The target is ferredoxin-4 from Rhodobacter capsulatus: MDKATLTFTDVSITVNVPTGTRIIEMSEKVGSGITYGCREGECGTCMTHILEGSENLSEPTALEMRVLEENLGGKDDRLACQCRVLGGAVKVRPA

The starting design is an 85-residue helical minibinder: SIRREIRRLKARILVLIKLIAGSMSQNDRNMERLLKSRLRRLKNLVRSGASLKKVRMLVRATKKILRAMLKEHPEYEAEVRAANQ

Binder helices 2 and 3 face the target's loops at Gly31–Cys38 and Glu42–Thr45, along with its helical Glu69–Asn71 and the adjoining Leu72. All structures and outcomes here are computed, with none measured in an experiment. Each trial modifies the reference, meaning the best design so far. Residues belong to the binder unless marked as the target's.

Trial 1. Lysine 10, on helix 1, has no steady target contact, and glutamine 26, on helix 2, grazes target Gly31 and Ser32. Would lysine 10 to glutamate with glutamine 26 to histidine raise or lower binding?

Prediction: Raise it, most likely, and both substitutions are kept. Neither new residue steadily touches the target, so direct contacts do not explain the gain. Elsewhere, Asn27 now meets target Tyr36, and Met31 meets target Thr45.

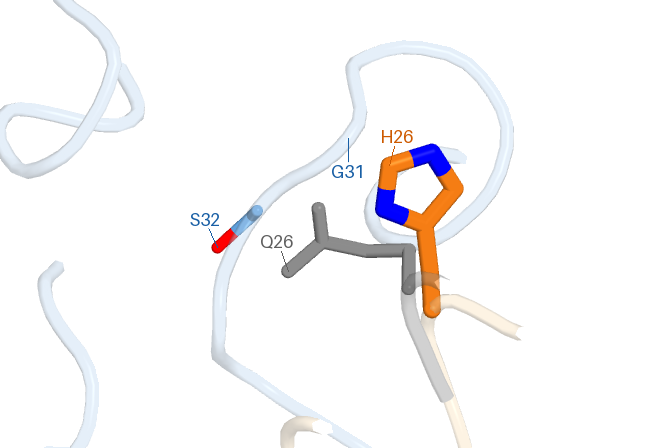
Glutamine 26 to histidine near target Gly31 and Ser32, with the old side chain gray, the new one orange and target residues blue. These views use one predicted model apiece and draw its polar contacts as dashes; the discussion ignores those that don't recur across predictions.

Trial 2. Arginine 41 lies against target Leu72 and hydrogen-bonds to its backbone; positions 16 and 26 make no steady contact. Do leucine 16 to glycine, histidine 26 to glutamine and arginine 41 to lysine affect binding at all?

Prediction: Yes, they weaken it. The shorter lysine only brushes target Leu72, losing the hydrogen bond. Glycine may also destabilize helix 1, so the cause is uncertain.

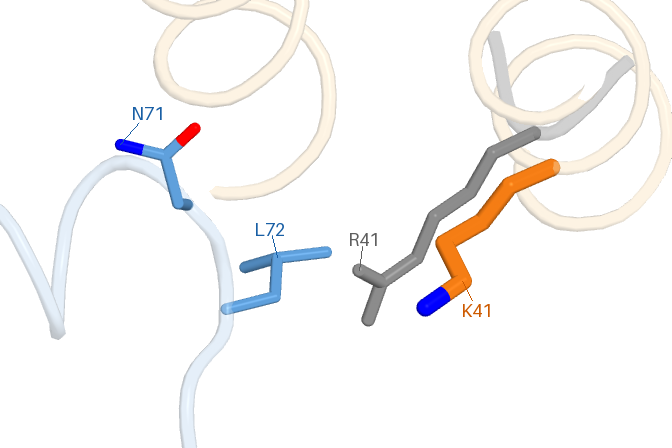
Arginine 41 to lysine, with target Asn71 and Leu72.

Trial 3. Asparagine 30 hydrogen-bonds to the target's Ser32 backbone and touches its Gly33 and Thr35. Leucine 58 rests on target Asn71 and Leu72. Is a variant with asparagine 30 to serine and leucine 58 to methionine at least as good as the reference?

Prediction: No, it falls short. Ser30 keeps only target Thr35, and Met58 only target Leu72. Serine is probably too short for the backbone bond, though either substitution could be responsible.

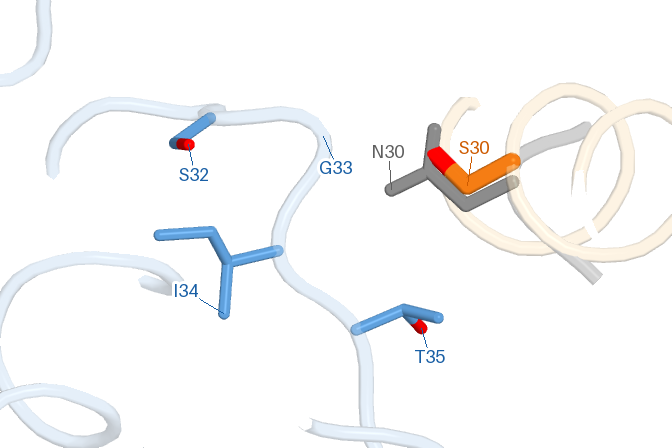
Asparagine 30 to serine, with target Ser32 through Thr35.

Trial 4. Asparagine 30 holds the target's Ser32 backbone, leucine 34 touches target Thr45, and methionine 57 touches target Glu70. What do asparagine 30 to threonine, leucine 34 to threonine and methionine 57 to lysine do to binding?

Prediction: They weaken it. Lys57 gains a salt bridge with target Glu69 and Thr34 a hydrogen bond to target Thr35, but Thr30 loses the backbone bond. That loss, or threonine's poor fit in helices, may outweigh the new polar contacts.

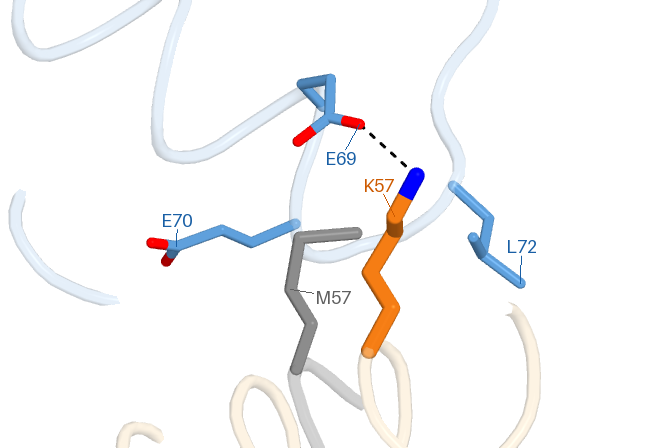
Methionine 57 to lysine, with target Glu69, Glu70 and Leu72.

Trial 5. Glutamate 72, on helix 3, skims target Tyr36 and Gly37, while positions 39 and 76 lack steady contacts. Do leucine 39 to isoleucine, glutamate 72 to methionine and tyrosine 76 to histidine bring about stronger binding?

Prediction: Yes, slightly, and all three carry forward. Met72 settles against target Tyr36 and Gly37, where a nonpolar chain plausibly fits better than a charged one. The other two still make no steady contact but may contribute indirectly.

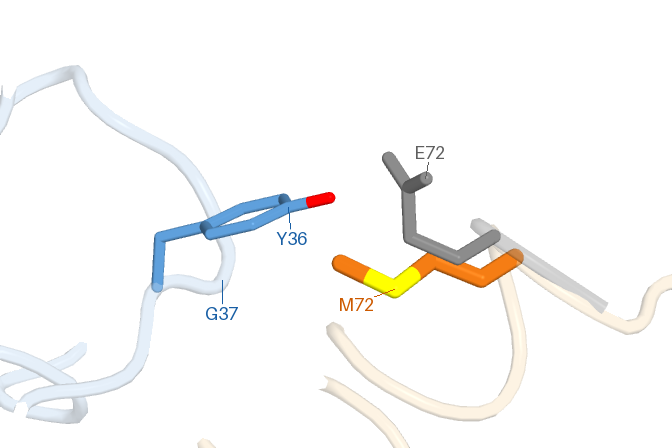
Glutamate 72 to methionine, with target Tyr36 and Gly37.

Trial 6. Histidine 26 grazes target Gly31 and Ser32, asparagine 27 hydrogen-bonds to the target's Thr35 and its Tyr36 backbone, and leucine 34 touches target Thr45. Would histidine 26 to tyrosine, asparagine 27 to aspartate and leucine 34 to glutamine raise or lower binding?

Prediction: Lower it sharply, most likely. Tyr26 bonds to the target's Gly31 and Ser32 backbone, but Asp27 loses target Tyr36 and Gln34 hardly reaches target Thr45. Aspartate lacks asparagine's hydrogen-bond donor, which may explain part of the drop.

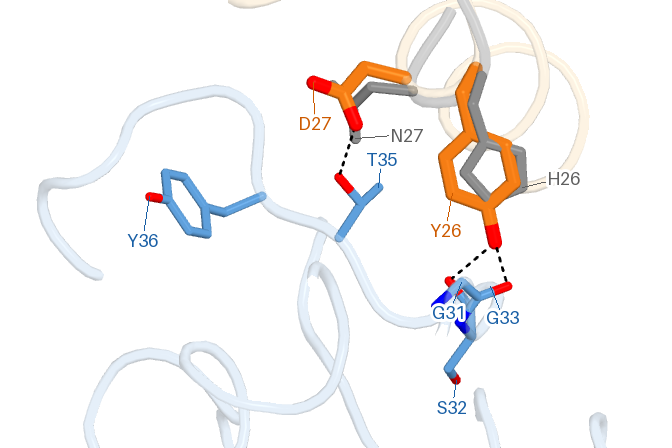
Histidine 26 to tyrosine and asparagine 27 to aspartate, with target Gly31, Ser32, Thr35 and Tyr36.

Trial 7. Alanine 68 sits against target Gly37; positions 20 and 59 have no steady target partner. Do isoleucine 20 to valine, valine 59 to tyrosine and alanine 68 to serine do anything to binding?

Prediction: Not really, and the reference stays. Ser68 keeps the contact, probably because it is nearly as small as alanine. Elsewhere, Lys64 gains a bond to the target's Glu42 backbone while Met72 loses its packing.

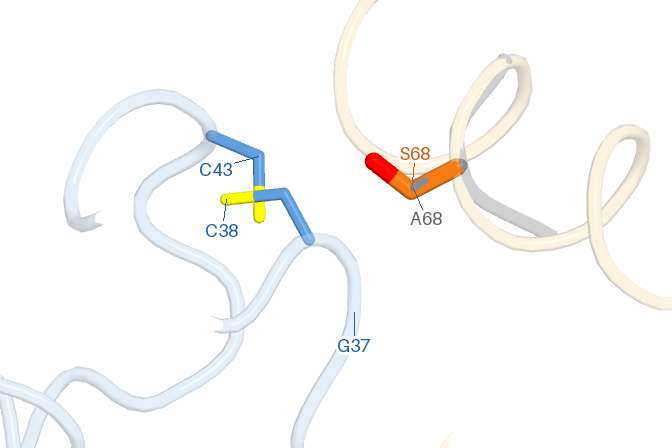
Alanine 68 to serine, with target Gly37, Cys38 and Cys43.

Trial 8. Arginine 38 hydrogen-bonds to target Asn71, and leucine 58 touches target Asn71 and Leu72. With the reference as the bar, does arginine 38 to threonine plus leucine 58 to tyrosine clear it?

Prediction: No, it falls short. Tyr58 retains both partners, but Thr38 has none. The likely cost is losing arginine's long reach to target Asn71, although the pair is tested together.

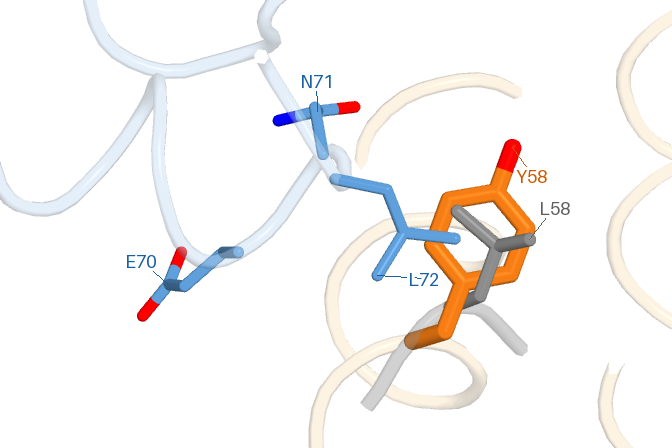
Leucine 58 to tyrosine, with target Glu70, Asn71 and Leu72.

Trial 9. Asparagines 27 and 30 bond to the target's backbone at Tyr36 and Ser32, respectively, and arginine 38 bonds to target Asn71. What do asparagine 27 to methionine, asparagine 30 to histidine and arginine 38 to tyrosine do to binding?

Prediction: They weaken it greatly. The binder cannot be placed reliably, so its new contacts are unknown. Replacing these hydrogen-bonding residues together may leave helix 2 unanchored.

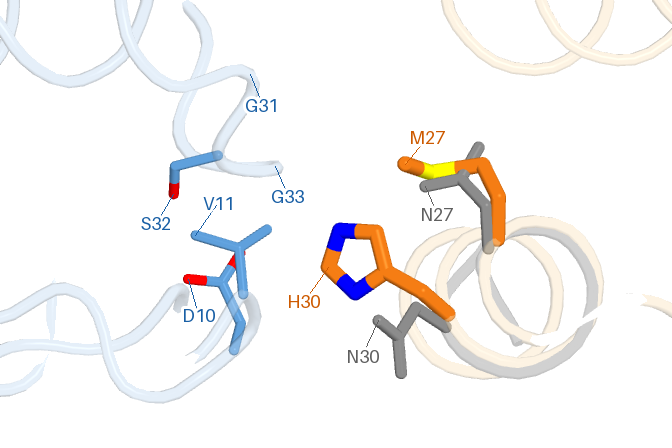
Asparagine 30 to histidine and asparagine 27 to methionine, with the old binder overlaid on the new pose near target Asp10, Val11 and Gly31 through Gly33.

Trial 10. Histidine 26 brushes target Gly31 and Ser32, asparagine 27 bonds to target Thr35 and Tyr36, and alanine 61 lies against target Glu70 and Asn71. Do histidine 26 to tyrosine, asparagine 27 to isoleucine and alanine 61 to glutamine give stronger binding?

Prediction: No, binding weakens greatly, and the modelled complex is too uncertain to interpret. Isoleucine's side chain cannot hydrogen-bond, and glutamine may crowd the space that alanine fills.

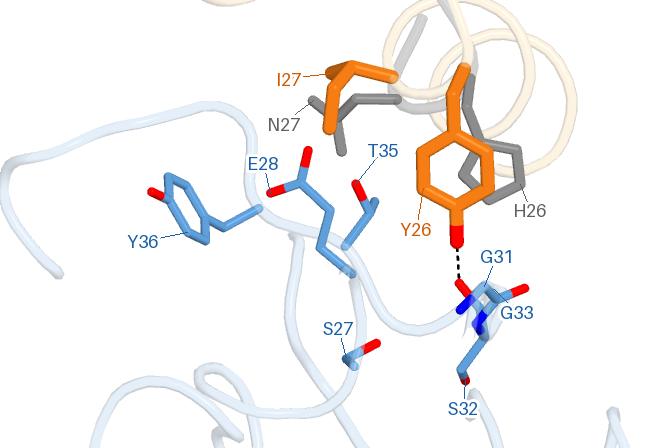
Histidine 26 to tyrosine and asparagine 27 to isoleucine, with target Gly31, Ser32, Thr35 and Tyr36.

Trial 11. Leucine 45, on helix 2, only just reaches target Leu72. Would leucine 45 to methionine be expected to raise or lower binding?

Prediction: Raise it slightly, and this becomes the reference. Met45 rests against target Leu72, while Lys54 loses its contact there. The longer, flexible side chain probably closes a small gap.

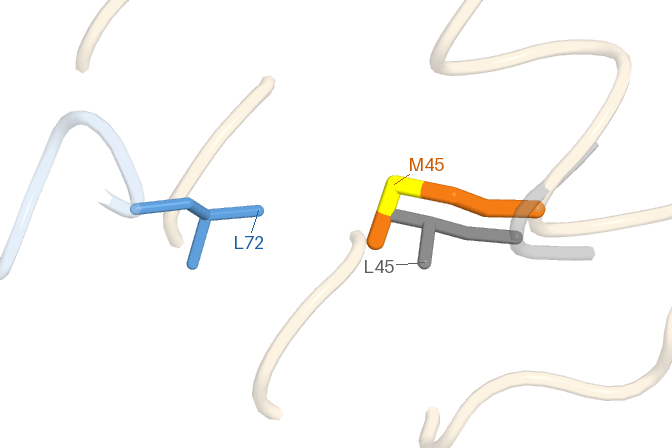
Leucine 45 to methionine, with target Leu72.

Trial 12. Asparagine 27 bonds to target Thr35 and Tyr36, arginine 41 lies on target Leu72, and alanine 68 touches target Gly37 and Cys43. Do asparagine 27 to phenylalanine, arginine 41 to methionine and alanine 68 to phenylalanine change binding at all?

Prediction: Yes, they weaken it severely. Phe27 touches target Tyr36 without hydrogen bonds, Met41 scarcely meets target Leu72, and Phe68 loses target Cys43. Added nonpolar bulk apparently cannot replace the lost contacts, though no single substitution can be blamed.

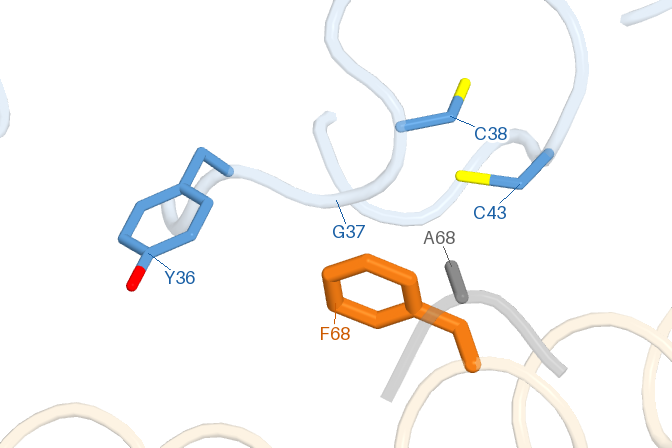
Alanine 68 to phenylalanine, with target Tyr36, Gly37, Cys38 and Cys43.

Trial 13. Methionine 45 contacts target Leu72, whereas positions 18 and 69 have no steady target contact. Does a variant with lysine 18 to arginine, methionine 45 to leucine and methionine 69 to phenylalanine at least match the reference?

Prediction: Yes, it surpasses and replaces it. Leu45 again only grazes target Leu72, and neither Arg18 nor Phe69 steadily touches the target. Met31 picks up target Thr35 and Lys54 regains target Leu72, but the contacts do not clearly explain the gain.

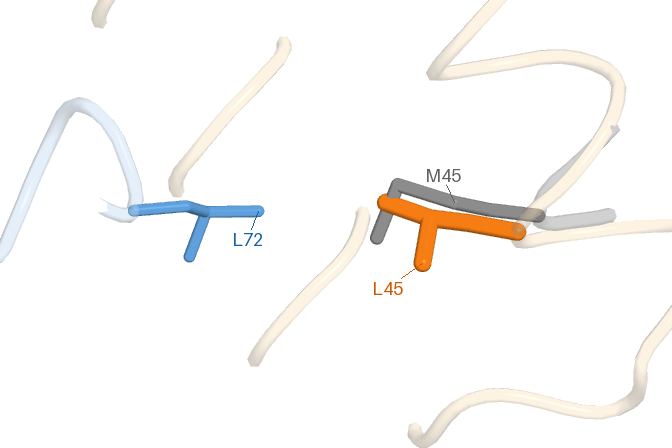
Methionine 45 to leucine, with target Leu72.

Trial 14. In this reference, histidine 26 hydrogen-bonds to the target's Gly31 and Ser32 backbone, and isoleucine 39 has no steady contact. What do histidine 26 to glutamine and isoleucine 39 to leucine do to binding?

Prediction: They weaken it. Gln26 still touches target Gly31 but lacks the hydrogen bonds. Together with trials 1 and 2, this suggests that histidine suits this position better than glutamine, though that exchange is never tested alone.

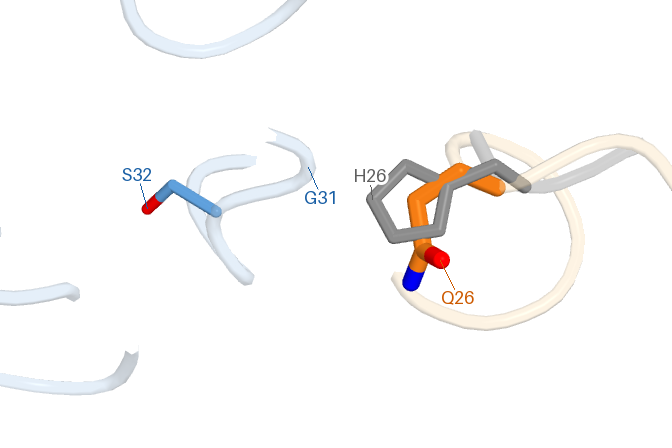
Histidine 26 to glutamine, with target Gly31 and Ser32.

Trial 15. Alanine 68 nestles against target Gly37 and Cys43. Does alanine 68 to histidine bring about stronger binding?

Prediction: No, it about matches the reference, which is retained. His68 adds contact with target Cys38, while Lys64 loses its salt bridge with target Glu70, and these effects may cancel. A ring appears to fit here, so size at this position need not explain trial 12.

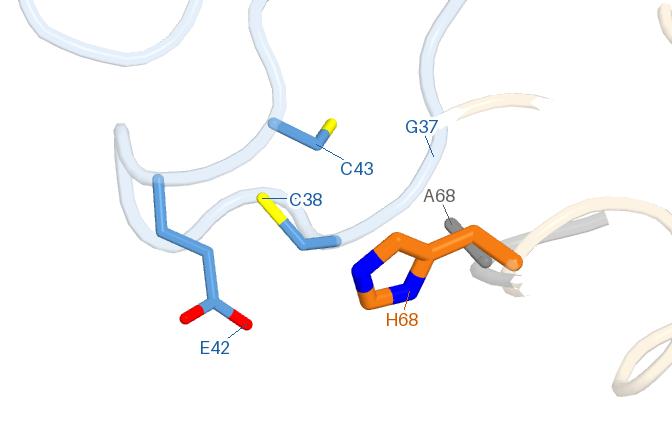
Alanine 68 to histidine, with target Gly37, Cys38, Glu42 and Cys43.

Trial 16. Arginine 33, on helix 2, has no lasting contact with the target. Would arginine 33 to lysine raise or lower binding?

Prediction: Neither; binding is likely unchanged, and arginine stays. Lys33 also finds no steady partner, and keeping a positive charge outside the interface probably disturbs little.

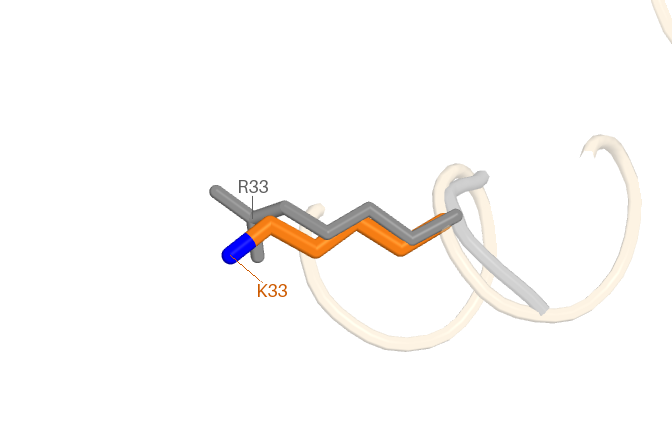
Arginine 33 to lysine, with no target residue near enough to show.

Trial 17. Asparagine 27 lies against target Tyr36 and hydrogen-bonds to its backbone. Does asparagine 27 to isoleucine do anything to binding?

Prediction: Yes, it weakens it. Ile27 keeps the packing but loses the bond, and neighboring His26 lets go of target Gly31 and Ser32. This lone substitution suggests that the asparagine's amide helps seat this part of helix 2 on the target loop.

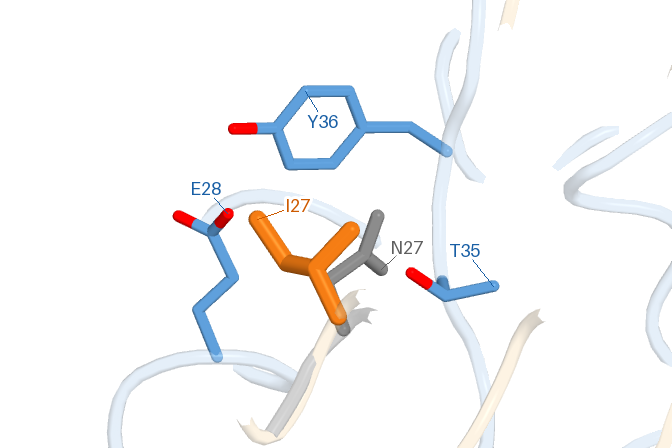
Asparagine 27 to isoleucine, with target Glu28, Thr35 and Tyr36.

The best design overall comes from trial 13: SIRREIRRLEARILVLIRLIAGSMSHNDRNMERLLKSRIRRLKNLVRSGASLKKVRMLVRATKKILRAFLKMHPEHEAEVRAANQ

It carries Glu10, Arg18, His26, Ile39, Phe69, Met72 and His76, with position 45 back at leucine. Its interface is modelled with confidence, and it is predicted to bind far better than the starting design.

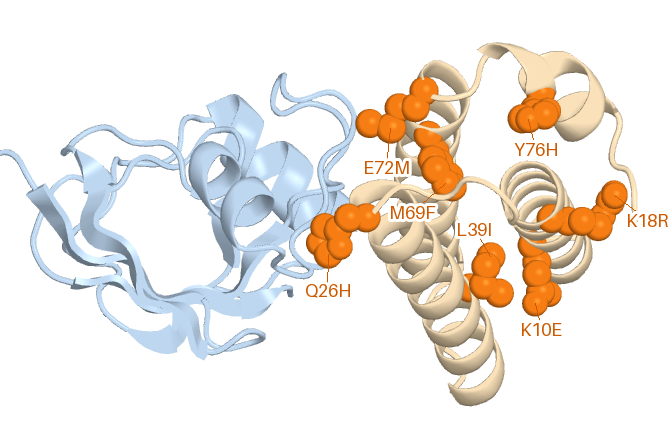
The final complex, with the target pale blue, the binder pale orange and side chains that differ from the start as orange spheres.

Against this target, the predictions favor helix 2 side chains that hydrogen-bond to exposed loop backbone: His26 to target Gly31 and Ser32, Asn27 to target Tyr36, and Asn30 to target Ser32. The evidence is firmest for Asn27, since every variant replacing it fares worse, including a single substitution. Farther along, they favor the long reach of Arg38 to target Asn71 and Arg41 to target Leu72, although this rests on combined substitutions.

Nonpolar packing surrounds these residues in the favored model. Met31, Leu34 and Ile65 cover target Thr45; Met57, Leu58 and Ala61 cover target Glu70 through Leu72; and Met72 meets target Tyr36. Lys64 adds a salt bridge to target Glu70. Alanine suffices at position 68, where serine and histidine appear tolerated.

The predictions argue against shortening residues 30, 38 or 41, making position 34 polar, or trading the amide at position 27 for an acidic or hydrophobic side chain. New contacts elsewhere do not rescue the variants that make those changes.